The target is a PepSY domain-containing protein from the archaeal group Nitrososphaerota, and the sequence used may be just one domain of it. Its binding site combines an exposed strand edge, the start of a helix and the loops around them.

Target sequence: MIKPISDPDMRVKSWEEAKQLALQEAKRRLAVEIRKYWVDSISLEPRSHGGLWNVRLDLQTRKGFRKRLIKVAMKIDPETGEVREFAASAGSARAI

The starting design is an 84-residue minibinder: MLSREERRRLLRRFTREAEEAQEAPGSEWLEELRRVAERAYREAGGDRYLRYLAYNLSASARTGVRIIIVLSENGDSFAMKILN

A model of the two together, with the target as the first chain:
């Protein structure tokens, strides 16, 4: 296992951390229980200043008795952990 | 710190090694990729790009999730994408 590096400027250093942060943020913003998730993609271009984690997930969510399929897309700043963009779209009614 | 040319050389090397590691059969690719990540980490020094590479290769080796590394045109940076 690679030892954690103490890097004060790097809060989200791996795709796994980006995924976990995105799941937490989706749960919080949508006020849902996440029953299952699938990763469409997680990417990062670590350019000198503009690179953001791009996390796209498909979520099977639950809120009370309602079950929903929701697609989320987030852009996360790797240095601060800030979610810079957040988009969610509900699954089609046909999927029910 | 690494010069720009040293970074370019190491990113190219470790990207190739990571691709080759992931071609290993069965579960052998996990240990092969872990070893690439360790070497990249050791040779990174303080270089931000090589540290990012090392951490993300290590995350893929731990989780069993494949990772694609795409070098920039001039080879001194990269993008990564996981497939799942």
């Amino acid at each position: 296992m690679i030892k954690p590096i103490s890097d004060p400027d790097m809060r989200v250093k791996s795709w796994e951390e980006a995924k976990q942060l995105a799941l937490q943020e989706a749960k919080r913003r949508l006020a849902v229980e996440i029953r299952k998730y699938w990763v469409d993609s997680i990417s990062l271009e670590p350019r000198s200043h503009g690179g953001l984690w791009n996390v796209r997930l498909d979520l099977q969510t639950r809120k009370g008795f309602r079950k929903r399929l929701i697609k989320v897309a987030m852009k996360i700043d790797p240095e601060t952990g800030e979610v810079r963009e957040f988009a969610a779209s509900a699954g089609s009614a046909r999927a029910i | 710190m690494l010069s720009r040319e040293e970074r370019r050389r190491l990113l190219r090397r470790f990207t190739r090694e990571a691709e080759e590691a992931q071609e290993a059969p069965g579960s052998e690719w996990l240990e092969e990729l872990r070893r690439v990540a360790e070497r990249a980490y050791r040779e990174a020094g303080g270089d931000r790009y090589l540290r990012y590479l090392a951490y993300n290769l290590s995350a893929s080796a731990r989780t069993g999730v494949r990772i694609i590394i795409v070098l920039s045109e001039n080879g001194d940076s990269f993008a990564m994408k996981i497939l799942n």

Every structure and outcome here is computed, and none comes from a binding experiment.

At the start, the binder's third helix lies across target Trp15, surrounding it with Asn56, Ala59, Ser60 and Thr63. From the same helix, Arg48, Arg51 and Arg62 form salt bridges with target Glu79, Asp7 and Glu16, respectively. Further along the binder, Met80 and Ile82 pair their backbones with the target strand at Leu44 and Ile42. Each mutant is made from, and compared with, the best design so far, called the template.

The first mutant has valine in place of Arg51, alanine in place of Tyr55 and glutamate in place of Gly75, and its predicted binding is improved. Position 51 trades its salt bridge for contact with target Pro8. Tyr55 lay against target Ile5 and Lys13, whereas alanine only grazes Lys13 and Ser14, and the binder shifts and lets go of Ile5. Position 75 makes no lasting contact either way. Smaller side chains may let the helix settle better, though no single edit can be credited. This becomes the template.

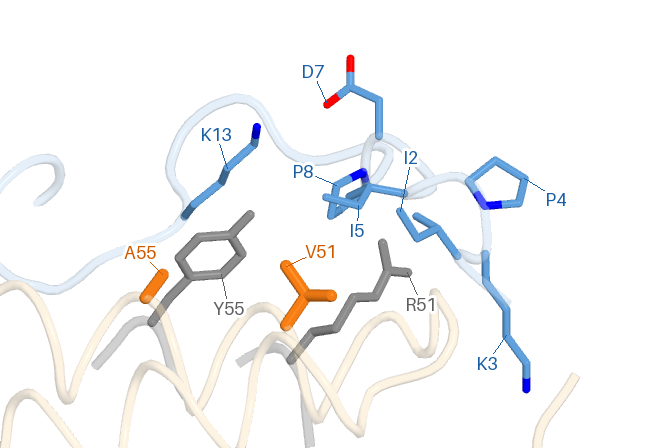
Alanine in place of Tyr55 and valine in place of Arg51 near target Ile5, Asp7, Pro8 and Lys13, with old side chains gray, new ones orange and target residues blue. Throughout, dashed lines are the polar contacts of just the one model drawn; some don't hold up in repeat predictions, and the text doesn't count them.

Phenylalanine in place of Met80 is predicted to be deleterious. The ring still meets target Trp15 and Trp53, but it loses methionine's packing and backbone hydrogen bond with target Leu44, and binder Ile82 loses its backbone bond too. In this pose, a rigid ring seems to pry the paired strands apart.

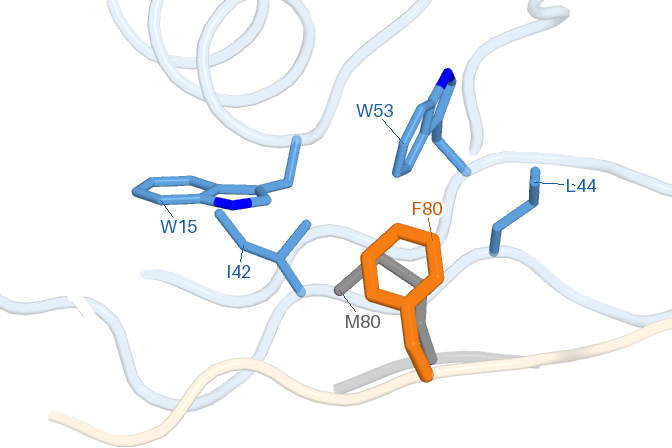
Phenylalanine in place of Met80, beside target Trp15, Ile42, Leu44 and Trp53.

With tryptophan in place of both Asn56 and Val65, and methionine in place of Ser77, predicted affinity falls sharply. In the template, Asn56 hydrogen-bonds to the backbone of target Lys13 and Trp15, Val65 rests on Trp15, and Ser77 skims target Pro46 and Arg47. The mutant cannot be placed reliably, so crowding around Trp15 is only a plausible cause.

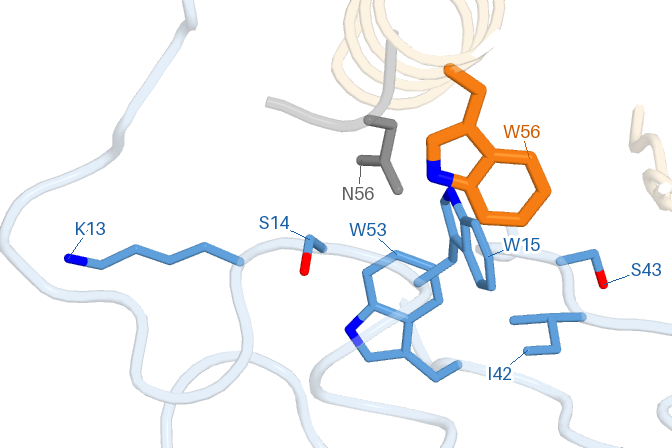
Tryptophan in place of Asn56, near target Lys13, Ser14, Trp15 and Trp53.

A mutant with glutamine in place of Tyr49 is expected to be a much weaker binder. The tyrosine leans on target Arg47, and without it no dependable binding arrangement emerges. A broad ring probably supports this target loop in a way that a flexible amide cannot.

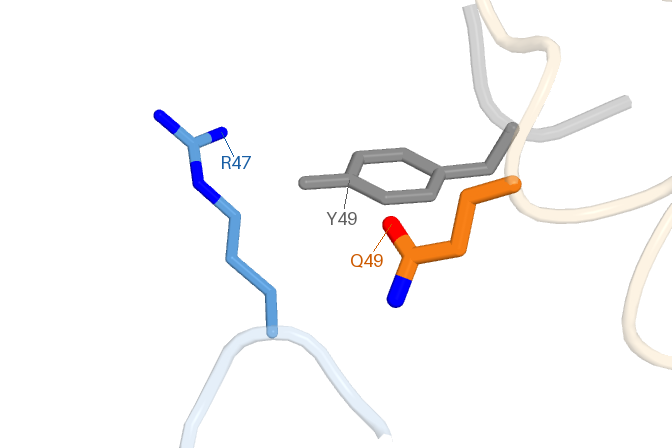
Glutamine in place of Tyr49, overlaid on the template's pose beside target Arg47.

Arginine in place of Val51, phenylalanine in place of Met80 and leucine in place of Ile82 together greatly reduce predicted binding. The template's Val51 touches target Pro8, while Met80 and Ile82 hold both the target strand and Trp15. The new pose is too uncertain to read, but altering both strand contacts at once may be costly.

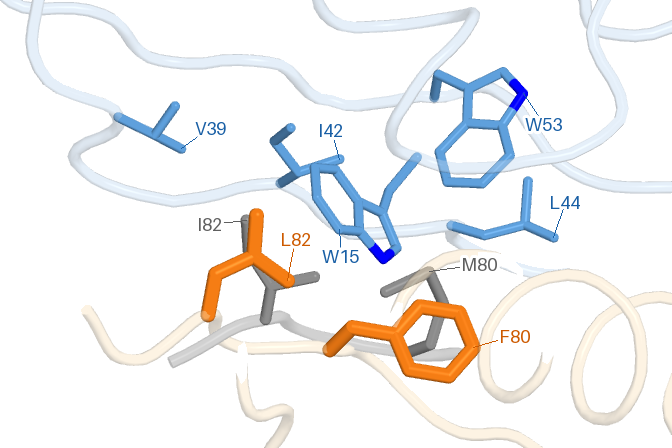
Phenylalanine in place of Met80 and leucine in place of Ile82, with target Trp15, Val39, Ile42 and Leu44.

The next mutant, with tyrosine in place of Ile67 and tryptophan in place of Phe78, badly underperforms in silico. Ile67 only brushes target Trp15 in the template, and Phe78 sits against target Leu44. Both replacements are larger and may not fit, though there is no trustworthy model of the complex to confirm it.

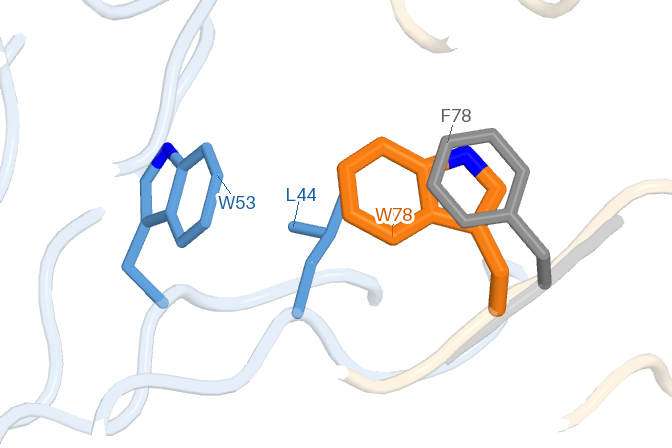
Tryptophan in place of Phe78, superimposed on the template's pose near target Leu44 and Trp53.

Arginine in place of Phe78 with lysine in place of Met80 is predicted to be strongly deleterious. Between them, the original side chains cover target Leu44, Trp15 and Trp53, while the mutant finds no convincing pose. The likely reason is that burying charges on a hydrophobic patch strips them of water without offering a partner.

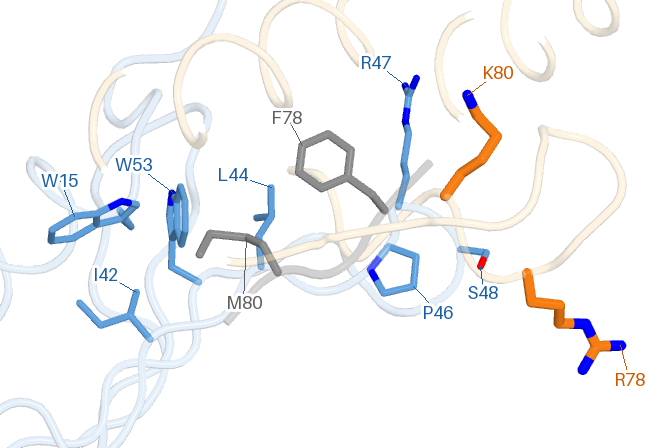
Lysine in place of Met80 and arginine in place of Phe78, overlaid on the template's pose by target Trp15, Leu44 and Trp53.

Predicted affinity falls with proline in place of Ile82. Proline keeps contact with target Trp15 and Val39 but loses both the packing and the backbone bond with target Ile42, and binder Met80 comes unpaired from target Leu44. Proline has no amide hydrogen and restricts the backbone, which probably disrupts the strand pairing.

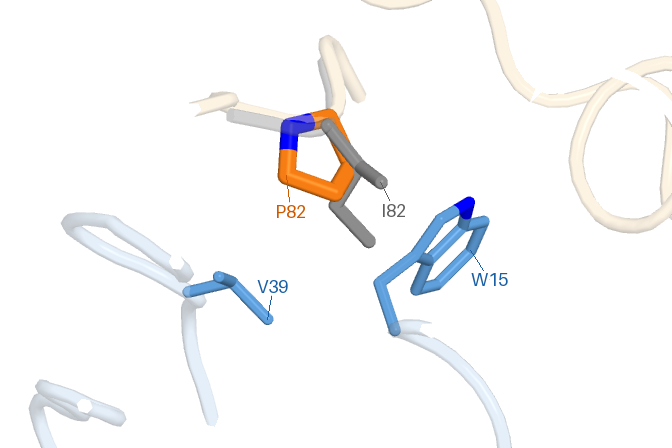
Proline in place of Ile82 near target Trp15 and Val39, with the template laid onto the mutant's pose.

Arginine in place of Val51 combined with glutamine in place of Asn84 is predicted to be beneficial. The restored arginine leaves target Pro8 and finds no stable partner, while position 84 exchanges a hydrogen bond to the backbone of target Val39 for packing against it. Neither change clearly explains the gain. Elsewhere, binder Asn56 loses its bond to target Lys13, but binder Tyr52 gains hydrogen bonds to target Val12 and Trp53, which may matter more. Both edits are carried forward.

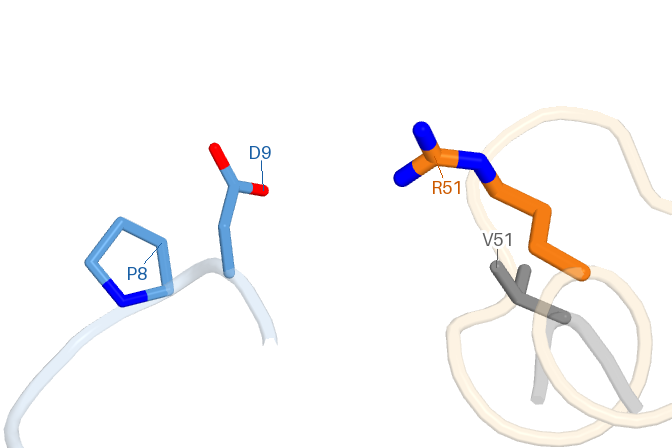
Arginine in place of Val51, near target Pro8 and Asp9.

With serine in place of Asn56 and phenylalanine in place of Met80, predicted affinity rises. Serine gives up contact with target Trp53 but stays against Ser14 and Trp15, adding a hydrogen bond from its own backbone to Trp15. The binder shifts, so that position 80 pairs with target Ile42 instead of Leu44, and binder Tyr49 reaches target Leu44 and Pro46. Phe80 was unfavorable alone on an earlier template, so its value appears to depend on its surroundings, perhaps on room made by the smaller serine. This mutant is the new template.

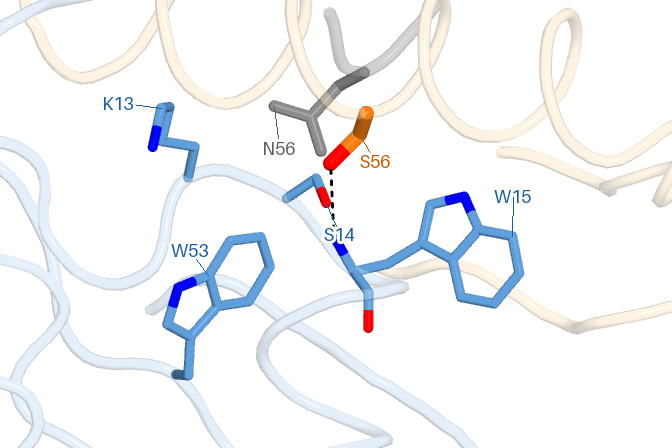
Serine in place of Asn56, beside target Lys13, Ser14, Trp15 and Trp53.

Tyrosine in place of Phe80 leaves predicted binding much reduced. The ring keeps its contact with target Trp15 and even adds packing with Ile42 and Trp53. However, binder Tyr52 loses target Trp53, binder Ile67 loses Trp15, and binder Lys81 loses a hydrogen bond to target Asp40. The added hydroxyl may be hard to accommodate in this nonpolar cluster, although the contacts hardly explain so large a drop.

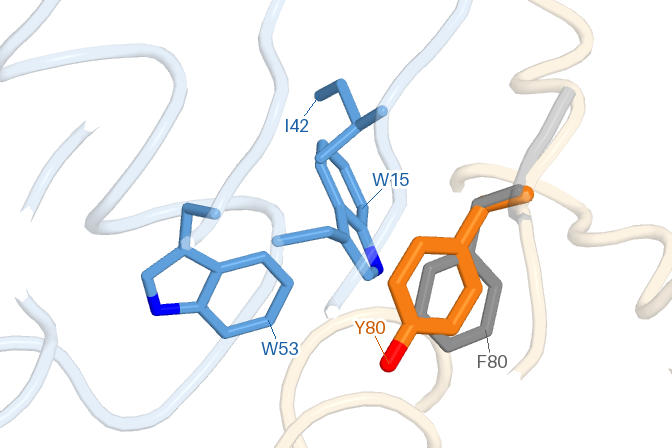
Tyrosine in place of Phe80, among target Trp15, Ile42 and Trp53.

The mutant with phenylalanine in place of Ile82 outperforms the template in silico. Isoleucine touched target Trp15 and Val39, and the ring extends to Ile42 as well, apparently filling this hydrophobic patch more completely. Some neighboring contacts are lost, but binder Phe80 now meets target Trp53, and binder Ser77 hydrogen-bonds to the backbone of target Leu44. Phe82 joins the template.

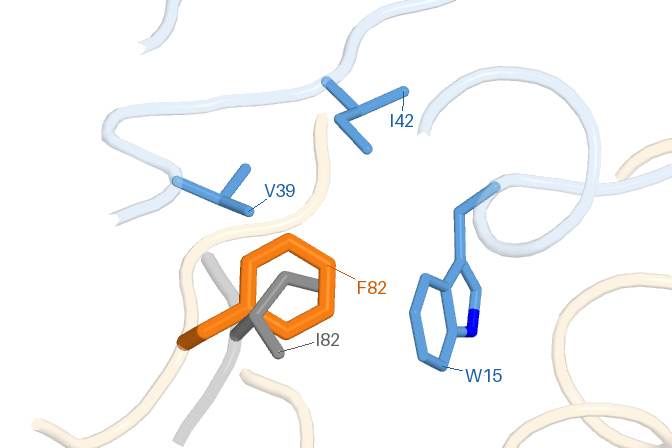
Phenylalanine in place of Ile82, with target Trp15, Val39 and Ile42.

Valine in place of Tyr49, tryptophan in place of Ser56 and leucine in place of Phe78 are expected to give a far weaker binder. In the template, Tyr49 lies along the target from Leu44 to Gly51, Ser56 nestles against target Trp15, and Phe78 pairs with Leu44. The mutant has no well-defined placement. Tryptophan at 56 may again be too bulky, but the loss of two aromatic rings could equally be responsible.

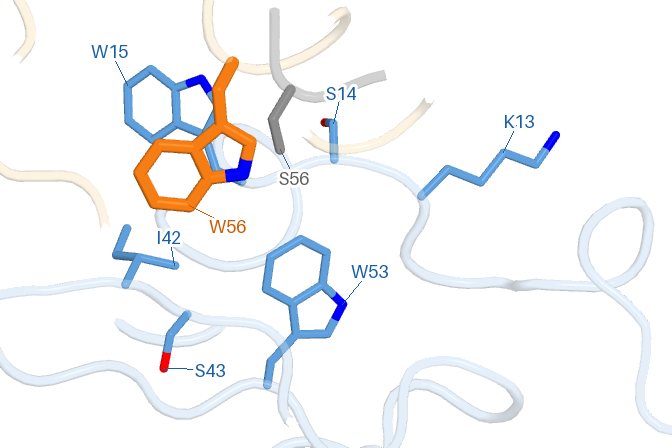
Tryptophan in place of Ser56, near target Lys13, Ser14, Trp15 and Trp53.

Histidine in place of Tyr52 is predicted to be roughly neutral. It touches the same target residues, Met10, Lys13, Leu44, Trp53 and Pro78, and adds a hydrogen bond to the Lys13 backbone. This pocket seems to accept either polar aromatic ring. With no clear gain, the template keeps tyrosine.

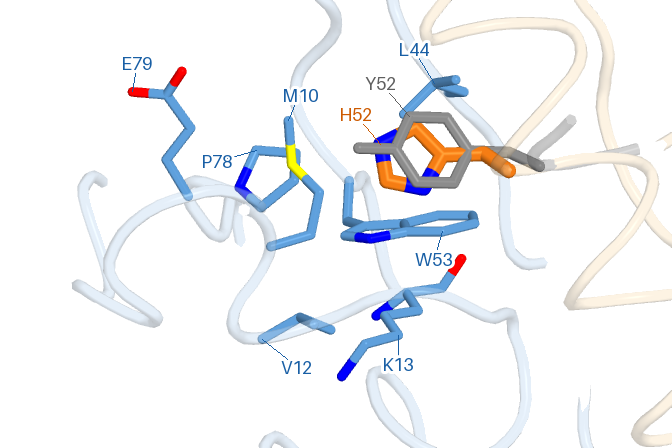
Histidine in place of Tyr52, among target Met10, Lys13, Leu44, Trp53 and Pro78.

With leucine in place of both Tyr49 and Ser60, predicted binding is reduced. Leu49 scarcely reaches target Leu44 and lacks tyrosine's hydrogen bonds to the backbone of target Arg47 and Gly50. Leu60 rests against target Trp15 where serine made a hydrogen bond. Either loss of polar contact could contribute.

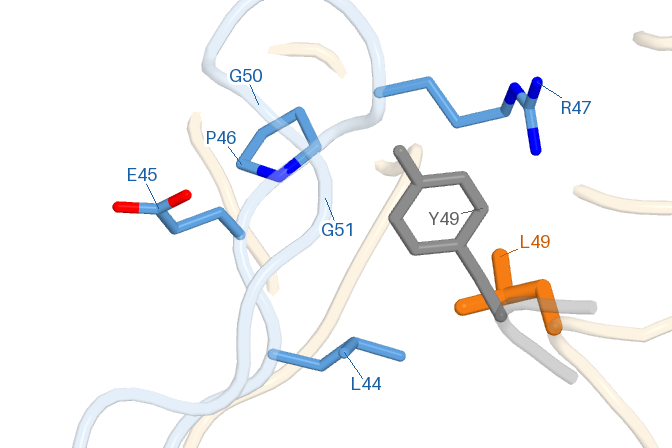
Leucine in place of Tyr49, near target Leu44, Pro46, Arg47 and Gly50.

Tyrosine in place of Phe78 with tryptophan in place of Gln84 leaves predicted binding essentially unchanged. Tyr78 preserves the packing and backbone pairing with target Leu44. Trp84 engages target Trp38 and Val39, where glutamine only grazed Trp38, while binder Arg51 loses the salt bridge to target Asp7 that it has regained in this template. Gains and losses may cancel, and neither edit is kept.

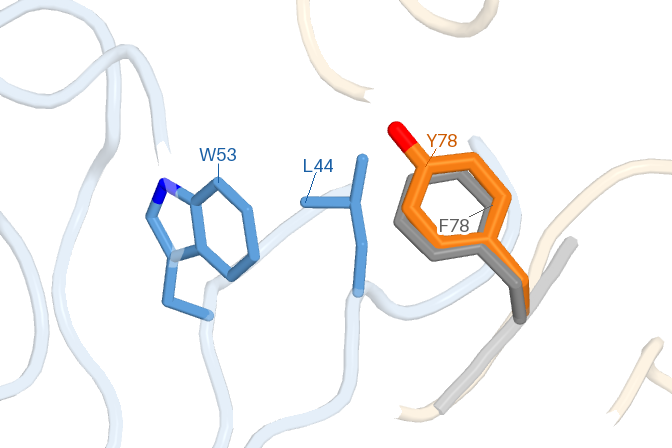
Tyrosine in place of Phe78, beside target Leu44 and Trp53.

Predicted affinity falls steeply with phenylalanine in place of Ser60. The hydrogen bond to target Trp15 gives way to simple packing, binder Ser56 loses contact with target Ser14, and binder Phe80 loses target Trp53. This single edit suggests that a small polar side chain suits the position, which also fits the mutant containing Leu60.

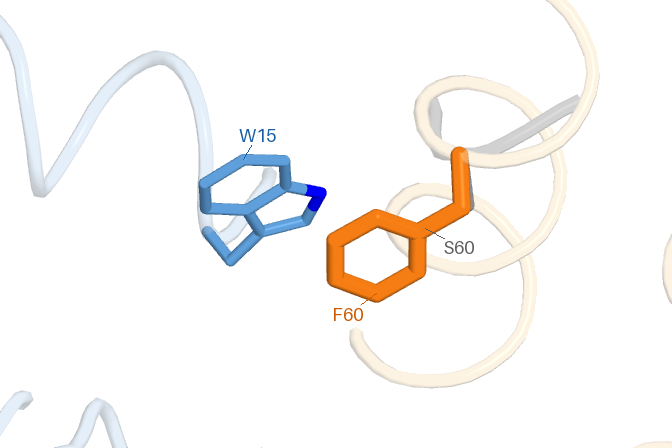
Phenylalanine in place of Ser60, next to target Trp15.

A mutant with lysine in place of Arg48 and arginine in place of Asp76 underperforms in silico. Arg48 bridges target Asp9 and Glu79, whereas lysine holds only Glu79, probably because it lacks arginine's broad, forked tip. Position 76 remains at the fringe of target Pro46, but binder Tyr49 and Ser77 lose hydrogen bonds to the target backbone, so either edit may be involved.

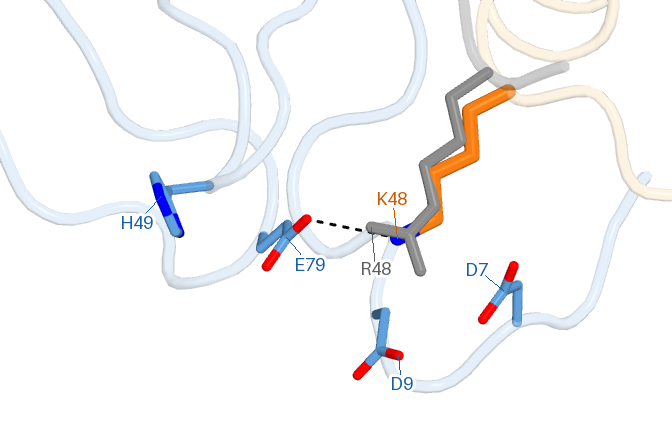
Lysine in place of Arg48, near target Asp7, Asp9 and Glu79.

The best design overall is the template that gained Phe82, and it is expected to be a much stronger binder than the starting design. It carries Ala55, Ser56, Glu75, Phe80, Phe82 and Gln84, with position 51 back to its original arginine.

Final sequence: MLSREERRRLLRRFTREAEEAQEAPGSEWLEELRRVAERAYREAGGDRYLRYLAASLSASARTGVRIIIVLSENEDSFAFKFLQ

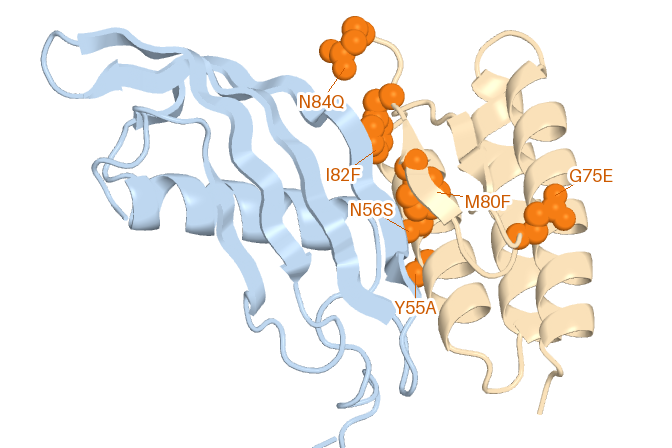
The whole final complex, with the target pale blue, the binder pale orange and side chains that differ from the start as orange spheres.

The predictions favor a binder that encloses target Trp15 with two kinds of side chain: small polar ones on the helix, Ser56 and Ser60, and nonpolar ones, Val65, Phe80 and Phe82, alongside. They also favor backbone pairing of binder positions 78 and 80 with target Leu44 and Ile42. Binder position 49 does best as tyrosine, while 52 accepts tyrosine or histidine and 78 appears to accept phenylalanine or tyrosine. At the rim, binder Arg48, Arg51 and Arg62 meet acidic target residues, though their separate contributions are untested.

The clearest things to avoid, according to the predictions, are glutamine at binder position 49, a bulky ring at 60, tyrosine at 80 and proline at 82. Tryptophan at 56 and positive charges at 78 and 80 also look unfavorable, on the evidence of combined edits. Phenylalanine at 80 is favored only in the shifted pose that arrives together with Ser56, so the helix and strand positions around target Trp15 are best chosen together.